# Design review: a minibinder against pyridoxamine 5-phosphate oxidase

The starting design was an 87-residue, three-helix minibinder that lay with its second helix across the strands of a Micrococcales pyridoxamine 5-phosphate oxidase. All structures and binding changes here were computed predictions, not measurements.

Target sequence: MEHAAEELDVDTCWDLLAEEPIGRVVFVDGDDIEVFPVNFSIGGRSILFRSAPGTKLELVAEHPHVAFEVDHHSDAAAWSVILWGVAERLGFDDEIEHSGVLGLVSWSPNEKYNYVRITPDRVSGRRFRRADA

Starting binder: GRKLTKDEKEFLRQVGEMIKEIEEALKKVEDLKLKLRAADALFIDANDAIFKIAKEKGISKEVLREGLRRLKRARAEFDEEYEKLVN

The predicted pose of the binder on its target:
Amino acid sequence: MEHAAEELDVDTCWDLLAEEPIGRVVFVDGDDIEVFPVNFSIGGRSILFRSAPGTKLELVAEHPHVAFEVDHHSDAAAWSVILWGVAERLGFDDEIEHSGVLGLVSWSPNEKYNYVRITPDRVSGRRFRRADA
Amino acid sequence: GRKLTKDEKEFLRQVGEMIKEIEEALKKVEDLKLKLRAADALFIDANDAIFKIAKEKGISKEVLREGLRRLKRARAEFDEEYEKLVN
């Protein structure tokens, strides 16, 4: 409540991001704010996810400056990580497809061209202790 | 901990096999720039496949989180090895 939030260093932020499966990508389109939950993965200290065709991919192209947020709550503590950066549709899908590498795995999905990367330029995390005992 | 169901045990085994398949596929890619991009694609695809499998099999949130944590750990190990190759 009024207990001091602990500011987290960047390494801790990335460790915490690795523990949660879902985050929220936030786009700003003029006065409109759009928020999408995504199942995300991490690579090279970037956020990676697939997106179906539609509004989310259009926003990546037109309004690529985004925030991305993940949080967690338990009885002992709560934390949140917010990062800000640039979202981009990965434009190397043809090269990957021609390489044949995706065909080497038995579980490859059929929808392969909708990958998005968020490259952060700033990461901020806070952790709040709940125990006042 | 509670005891894992039969489906949850198989789910975690399947995640392990998916990780092994990714690692074997990436070993066949010699070009370092392509290898990193291939890793992005393979790990993203695996992440979504794991969610779909978990939904289909009714895997608990706790076990889904563990499977995805294992996948993220495998990606982190790849990133460490990749950094050694480019430095």

Binder helix 1 rested on target L104 through W107. Along helix 2, binder I44 sat against target L48, F49, R50 and Y115, while nearby aspartates paired with target R50 and R117. Helix 3 followed target L17 through P21 and reached G44. Each mutant was built on, and compared with, the best design so far, called the incumbent.

## 1. A41→I, F51→Q, K72→R

With A41→I, F51→Q and K72→R, the predicted grip on the target was about as tight as before. Binder I41 extended beyond target Y115 to F92, I96 and L102, while binder Q51 lost target I22 but hydrogen-bonded to the P21 backbone. Binder R72 bonded to the target backbone at A18, E20 and F40 instead of L17 and E20. Gains and losses may have cancelled, and the starting design stayed.

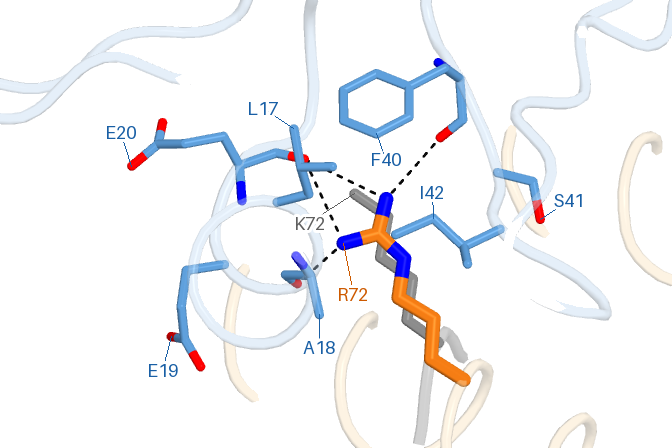
Binder K72→R beside target L17–E20 and F40–I42, with the old side chain gray, the new one orange and target residues blue. Only one of the repeated predictions is pictured each time, with dashes for its possible hydrogen bonds; only those that persist from model to model count as bonds in the text.

## 2. N47→Y

N47→Y was expected to weaken binding. This helix 2 position kept its contact with target S41, and the tyrosine added F40. The contacts did not explain the loss, though the ring may have been too bulky for the spot.

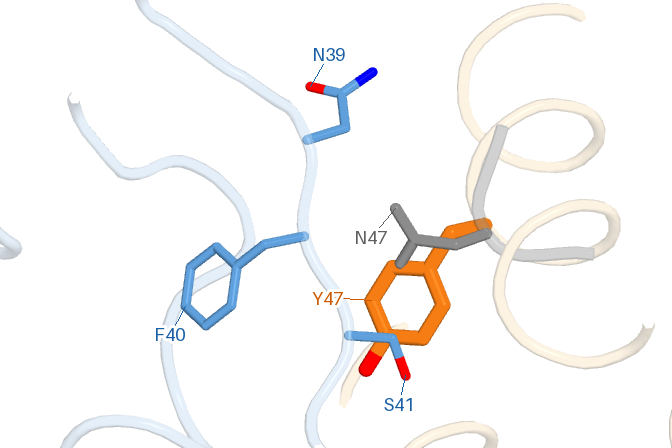
Binder N47→Y beside target N39, F40 and S41.

## 3. I22→L, D40→M, L68→V

Bearing I22→L, D40→M and L68→V, the binder was predicted to bind with roughly unchanged strength. Binder L22 and V68 still met target W107 and P21, respectively. Binder M40 gave up the salt bridge to target R117 but reached L90 and F92, so nonpolar packing perhaps compensated. None was kept.

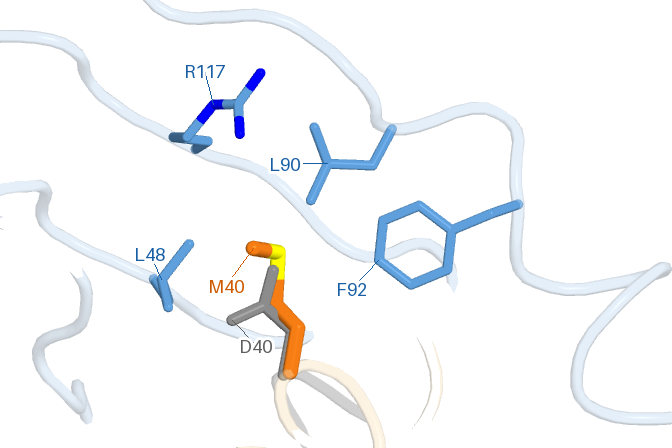
Binder D40→M beside target L48, L90, F92 and R117.

## 4. I44→E, F51→H

My read on the prediction for I44→E with F51→H: probably a loss in affinity. Binder E44 hydrogen-bonded to target S41 and the R50 backbone but left L48, and binder H51 lost target I22. Burying a charge in partly nonpolar surroundings could have been costly, although neither substitution was tested alone.

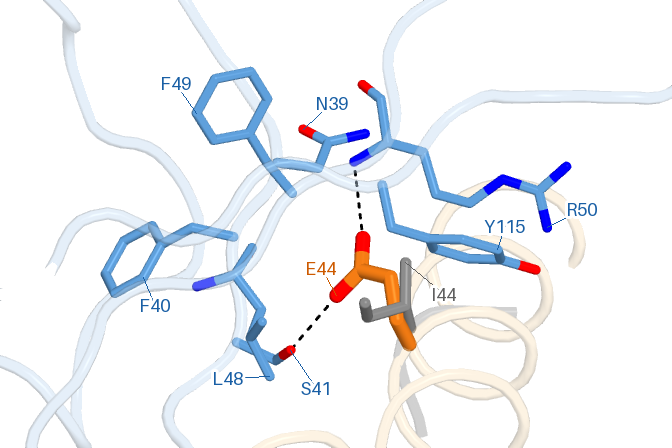
Binder I44→E beside target S41, L48, F49, R50 and Y115.

## 5. R37→V

The binder was changed by R37→V, with no net effect on modelled binding. Early in helix 2, valine preserved the packing against target F92 and I96 without the salt bridge to E95, suggesting that this bridge was dispensable. The incumbent retained its arginine.

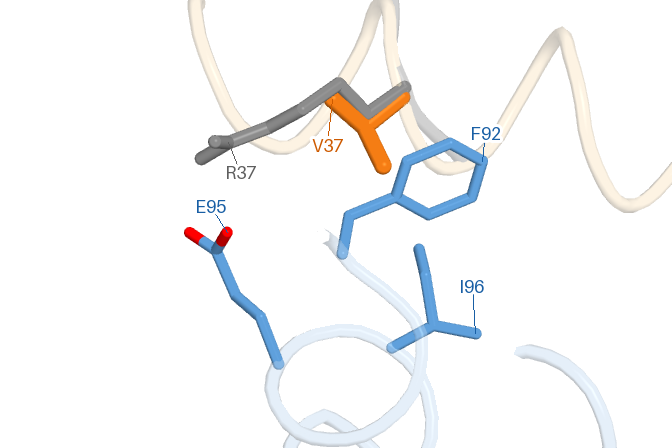
Binder R37→V beside target F92, E95 and I96.

## 6. I44→V

The binder with I44→V was a stronger predicted hit than the incumbent and replaced it. Valine touched the same target residues as isoleucine: L48, F49, R50 and Y115. The contacts therefore left the gain unexplained, but a branched side chain one carbon smaller may have fitted more easily.

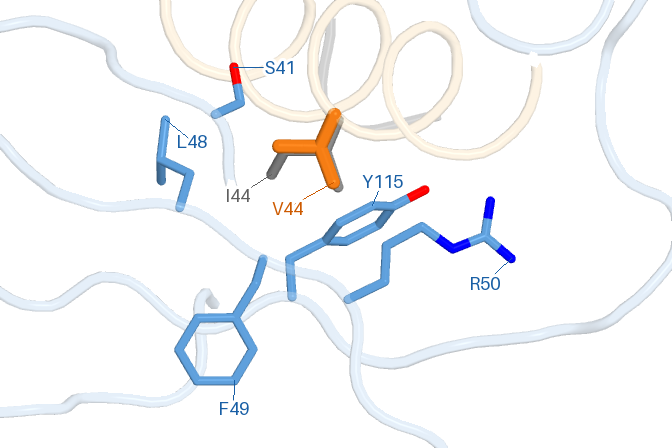
Binder I44→V beside target S41, L48, F49, R50 and Y115.

## 7. R37→K, A49→L, K55→R

The mutant carrying R37→K, A49→L and K55→R had a looser computed grip. Binder K37 kept the salt bridge to target E95 while shifting from I96 to F92, and binder R55 made no lasting contact. Binder L49 pressed on target W107, which lost its hydrogen bond to binder E21 and its packing with binder D45. Crowding around the tryptophan was one possible cause.

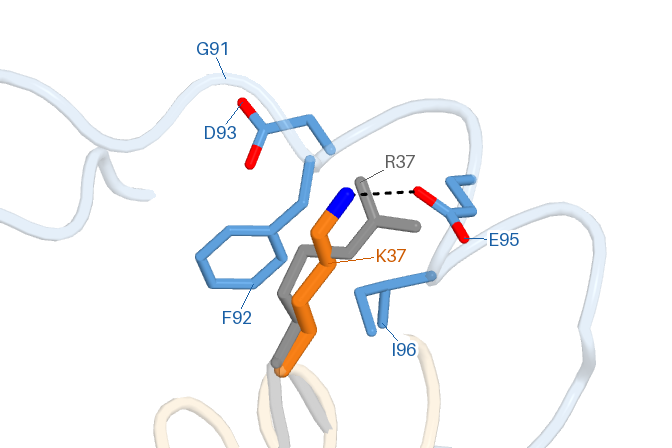
Binder R37→K beside target F92, D93, E95 and I96.

## 8. R37→V, D45→R, K72→N

Together, R37→V, D45→R and K72→N were expected to weaken binding. Binder R45 found hydrogen bonds to target S108 and the P109 backbone but forfeited the salt bridge to R50, which now also had binder K52 nearby. Binder N72 bonded to the target backbone at A18 instead of L17 and E20. Since R37→V had been neutral alone, the charge reversal or the shortening at position 72 seemed likelier causes.

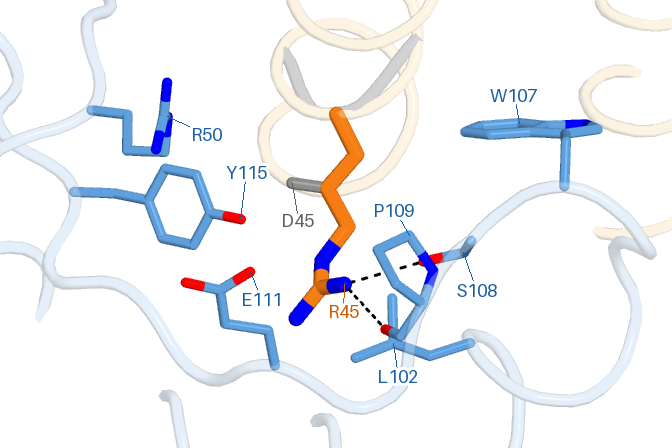
Binder D45→R beside target R50, L102, W107, S108, P109 and Y115.

## 9. I22→L, F43→N, F51→S

Bearing I22→L, F43→N and F51→S, the binder was predicted to bind far less strongly. It could not be placed reliably, so its new contacts were unknown. Previously, binder I22 had met target W107, binder F43 had grazed target S41, and binder F51 had covered target P21, I22 and N39. Removing both aromatic rings might have undermined the interface, the binder's own fold, or both.

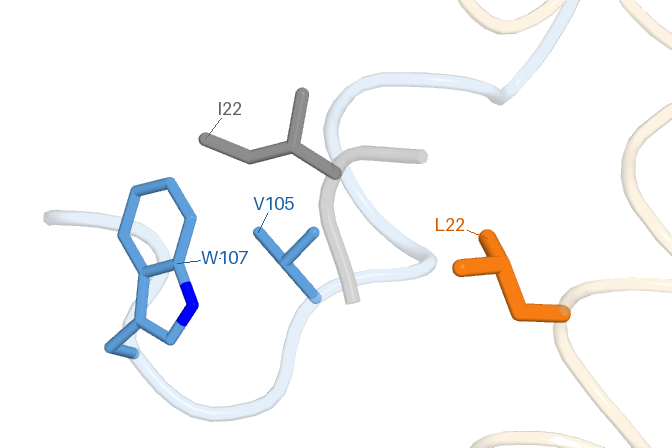
Binder I22→L beside target V105 and W107, with the mutant laid onto the incumbent's pose.

## 10. D79→M

My read on D79→M was a probable loss in predicted affinity. The helix 3 aspartate had hydrogen-bonded to the backbone of target G44, whereas methionine found no stable partner. A carboxylate readily accepts a bond from a backbone amide, and this one plausibly anchored the helix end.

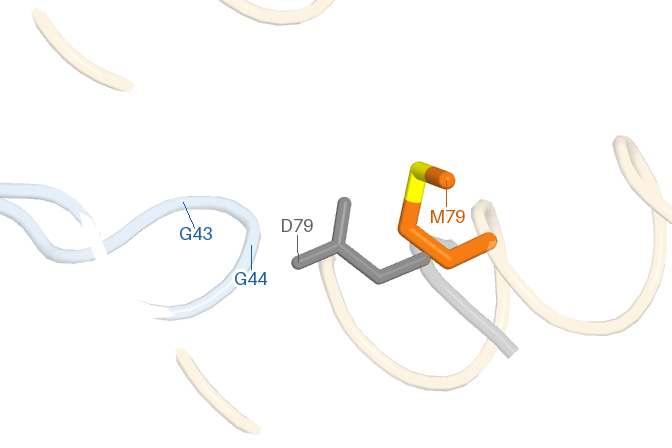
Binder D79→M beside target G43 and G44.

## 11. K28→E

The binder was changed by K28→E, and computed binding stayed about level. On helix 1, glutamate settled against target L104, which lysine had only brushed, while binder E21 lost its hydrogen bond to target W107. The incumbent stood.

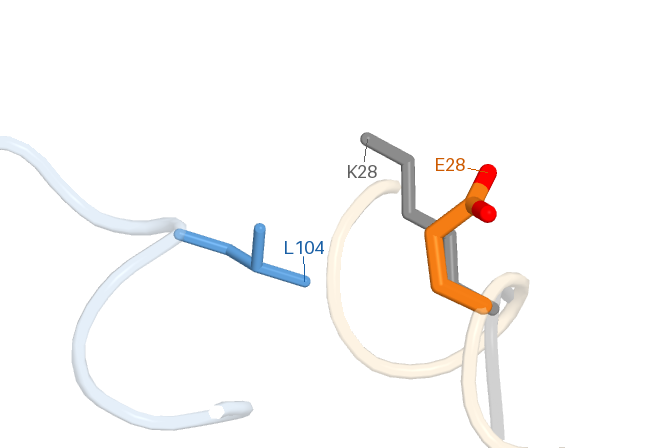
Binder K28→E beside target L104.

## 12. A41→I, D45→S, R69→L

The binder with A41→I, D45→S and R69→L was predicted to be a comparable hit, and was not adopted. Binder I41 added target L102, while binder L69 left target E19. Binder S45 lost target R50 and Y115 but hydrogen-bonded to W107. The salt bridge from position 45 thus appeared replaceable, at least in this combination.

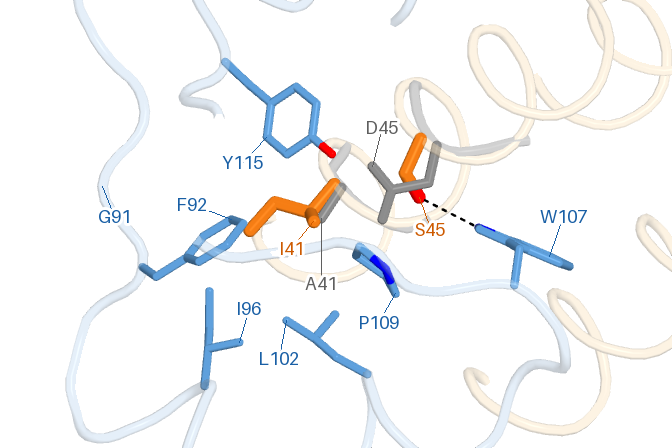
Binder D45→S and A41→I beside target F92, L102, W107, P109 and Y115.

## 13. V44→T, K52→E

With V44→T and K52→E, the predicted grip was tighter, and both were carried forward. Threonine, shaped like valine but bearing a hydroxyl, added a hydrogen bond to target S41 while losing L48. Binder position 52 made no persistent contact before or after. However, its lysine had approached target R50 in mutants 8 and 12, so glutamate may have improved the longer-range electrostatics.

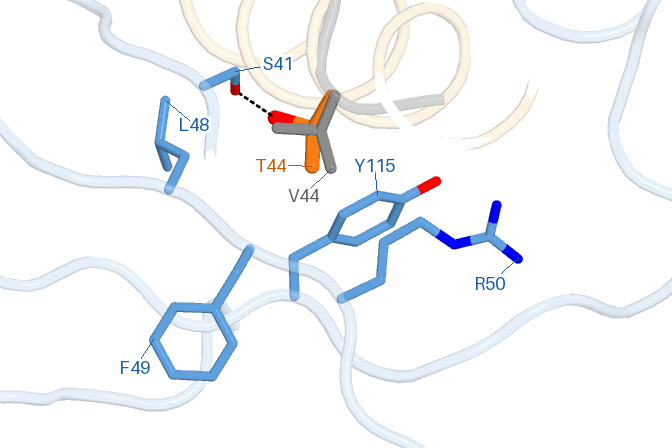
Binder V44→T beside target S41, L48, F49, R50 and Y115.

## 14. E23→R, K28→E, K61→Y

E23→R, K28→E and K61→Y were expected to improve binding, and this mutant became the incumbent. On helix 3, binder Y61 hydrogen-bonded to target E20 and lay against P21, where lysine had made no regular contact. Binder R23 stayed off the target, and binder E28 again met target L104. Aromatic rings pack well on proline, and K28→E had been neutral alone, making tyrosine the likeliest contributor, though it was not isolated.

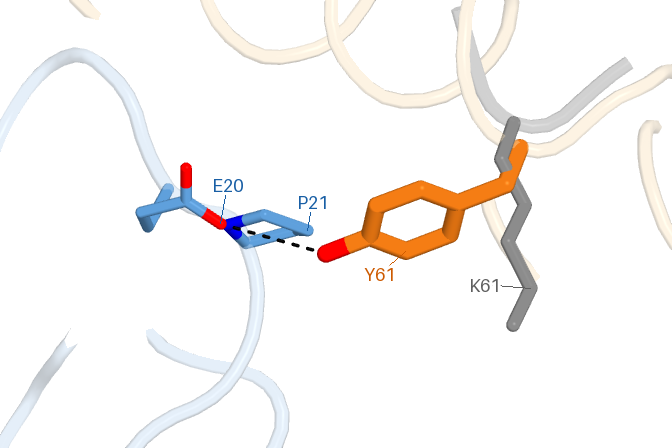
Binder K61→Y beside target E20 and P21.

## 15. F51→Q, Y61→K

Bearing F51→Q and Y61→K, the binder was modelled as binding far less strongly. Binder K61 lost the tyrosine's hold on target E20 and P21, and binder Q51 exchanged target I22 for a bond to the P21 backbone. Binder K72 also let go of target F40. F51→Q had been tolerated in mutant 1, so the large drop may have reflected losing the tyrosine, or both rings at once.

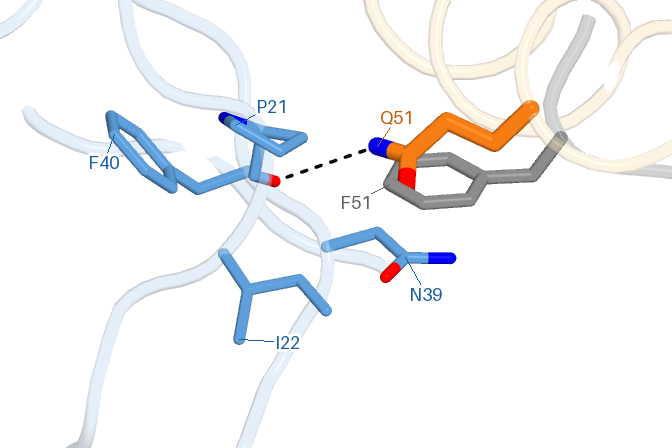
Binder F51→Q beside target P21, I22, N39 and F40.

## 16. T44→V

My read on T44→V: probably no real difference in predicted affinity, so threonine stayed. Valine kept the packing on target L48, F49, R50 and Y115 without the bond to S41. That bond apparently mattered little, hinting that K52→E had supplied the gain in mutant 13, although the background had since changed.

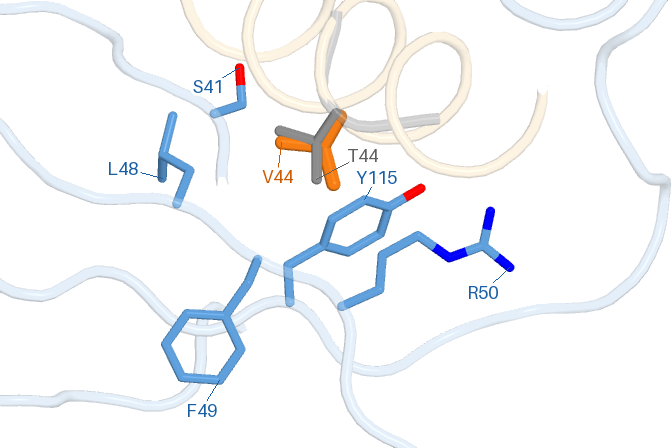
Binder T44→V beside target S41, L48, F49, R50 and Y115.

## 17. R65→Y, D79→E

The binder was changed by R65→Y and D79→E, and a large predicted impairment followed. Binder E79 preserved the bond to the target G44 backbone. Binder Y65 lost the salt bridge to target E20 and the bond to the E19 backbone, and moved onto P21, while binder Y61 lost its target contacts. The new ring had possibly displaced the existing one.

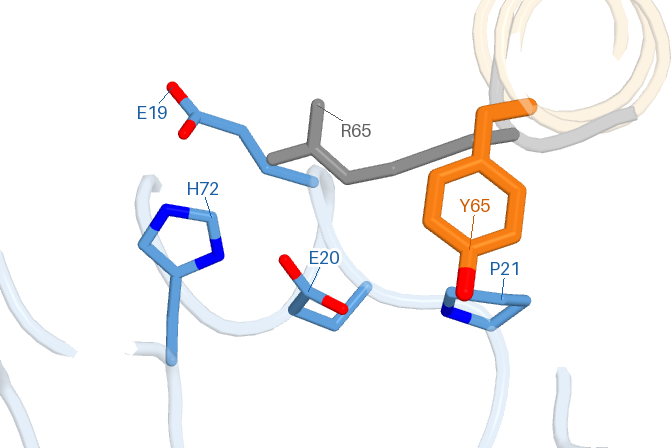
Binder R65→Y beside target E19, E20, P21 and H72.

## The final design and what the target wants

Mutant 14 was the best overall, with far better predicted binding than the starting design. It differed from the start by E23→R, K28→E, I44→T, K52→E and K61→Y.

Final binder: GRKLTKDEKEFLRQVGEMIKEIREALKEVEDLKLKLRAADALFTDANDAIFEIAKEKGISYEVLREGLRRLKRARAEFDEEYEKLVN

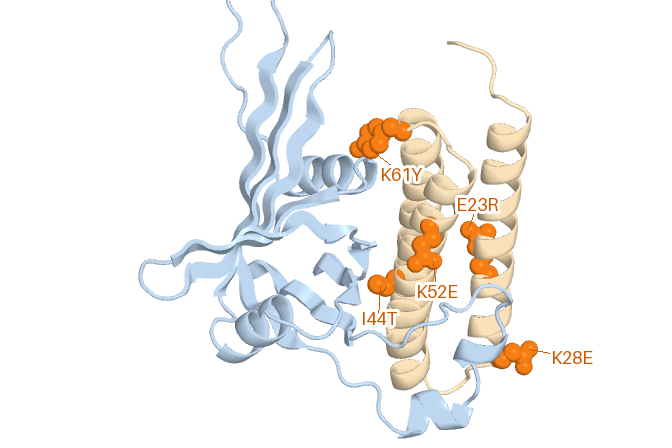
The final complex, with the target pale blue, the binder pale orange and side chains that differ from the start as orange spheres.

At the center, the predictions favored a small branched residue, valine or threonine, at binder position 44 against target L48, F49, R50 and Y115. They also favored acidic surroundings: binder D45 and D48 paired with target R50, probably helped by binder E52. Around target E20 and P21, the preferred arrangement was aromatic rings at binder positions 51 and 61 with arginine at 65. Binder K72 and D79 supplied hydrogen bonds to the target backbone, and nonpolar binder M18, I22 and A46 covered target W107.

The salt bridges from binder positions 37, 40 and 45 appeared replaceable, the latter two judged only in combinations. The predictions argued against tyrosine at binder position 47 and methionine at 79. Less certainly, because other substitutions came with them, they discouraged glutamate at 44, arginine at 45, extra bulk at 49, tyrosine at 65, and stripping the aromatic cover from target P21.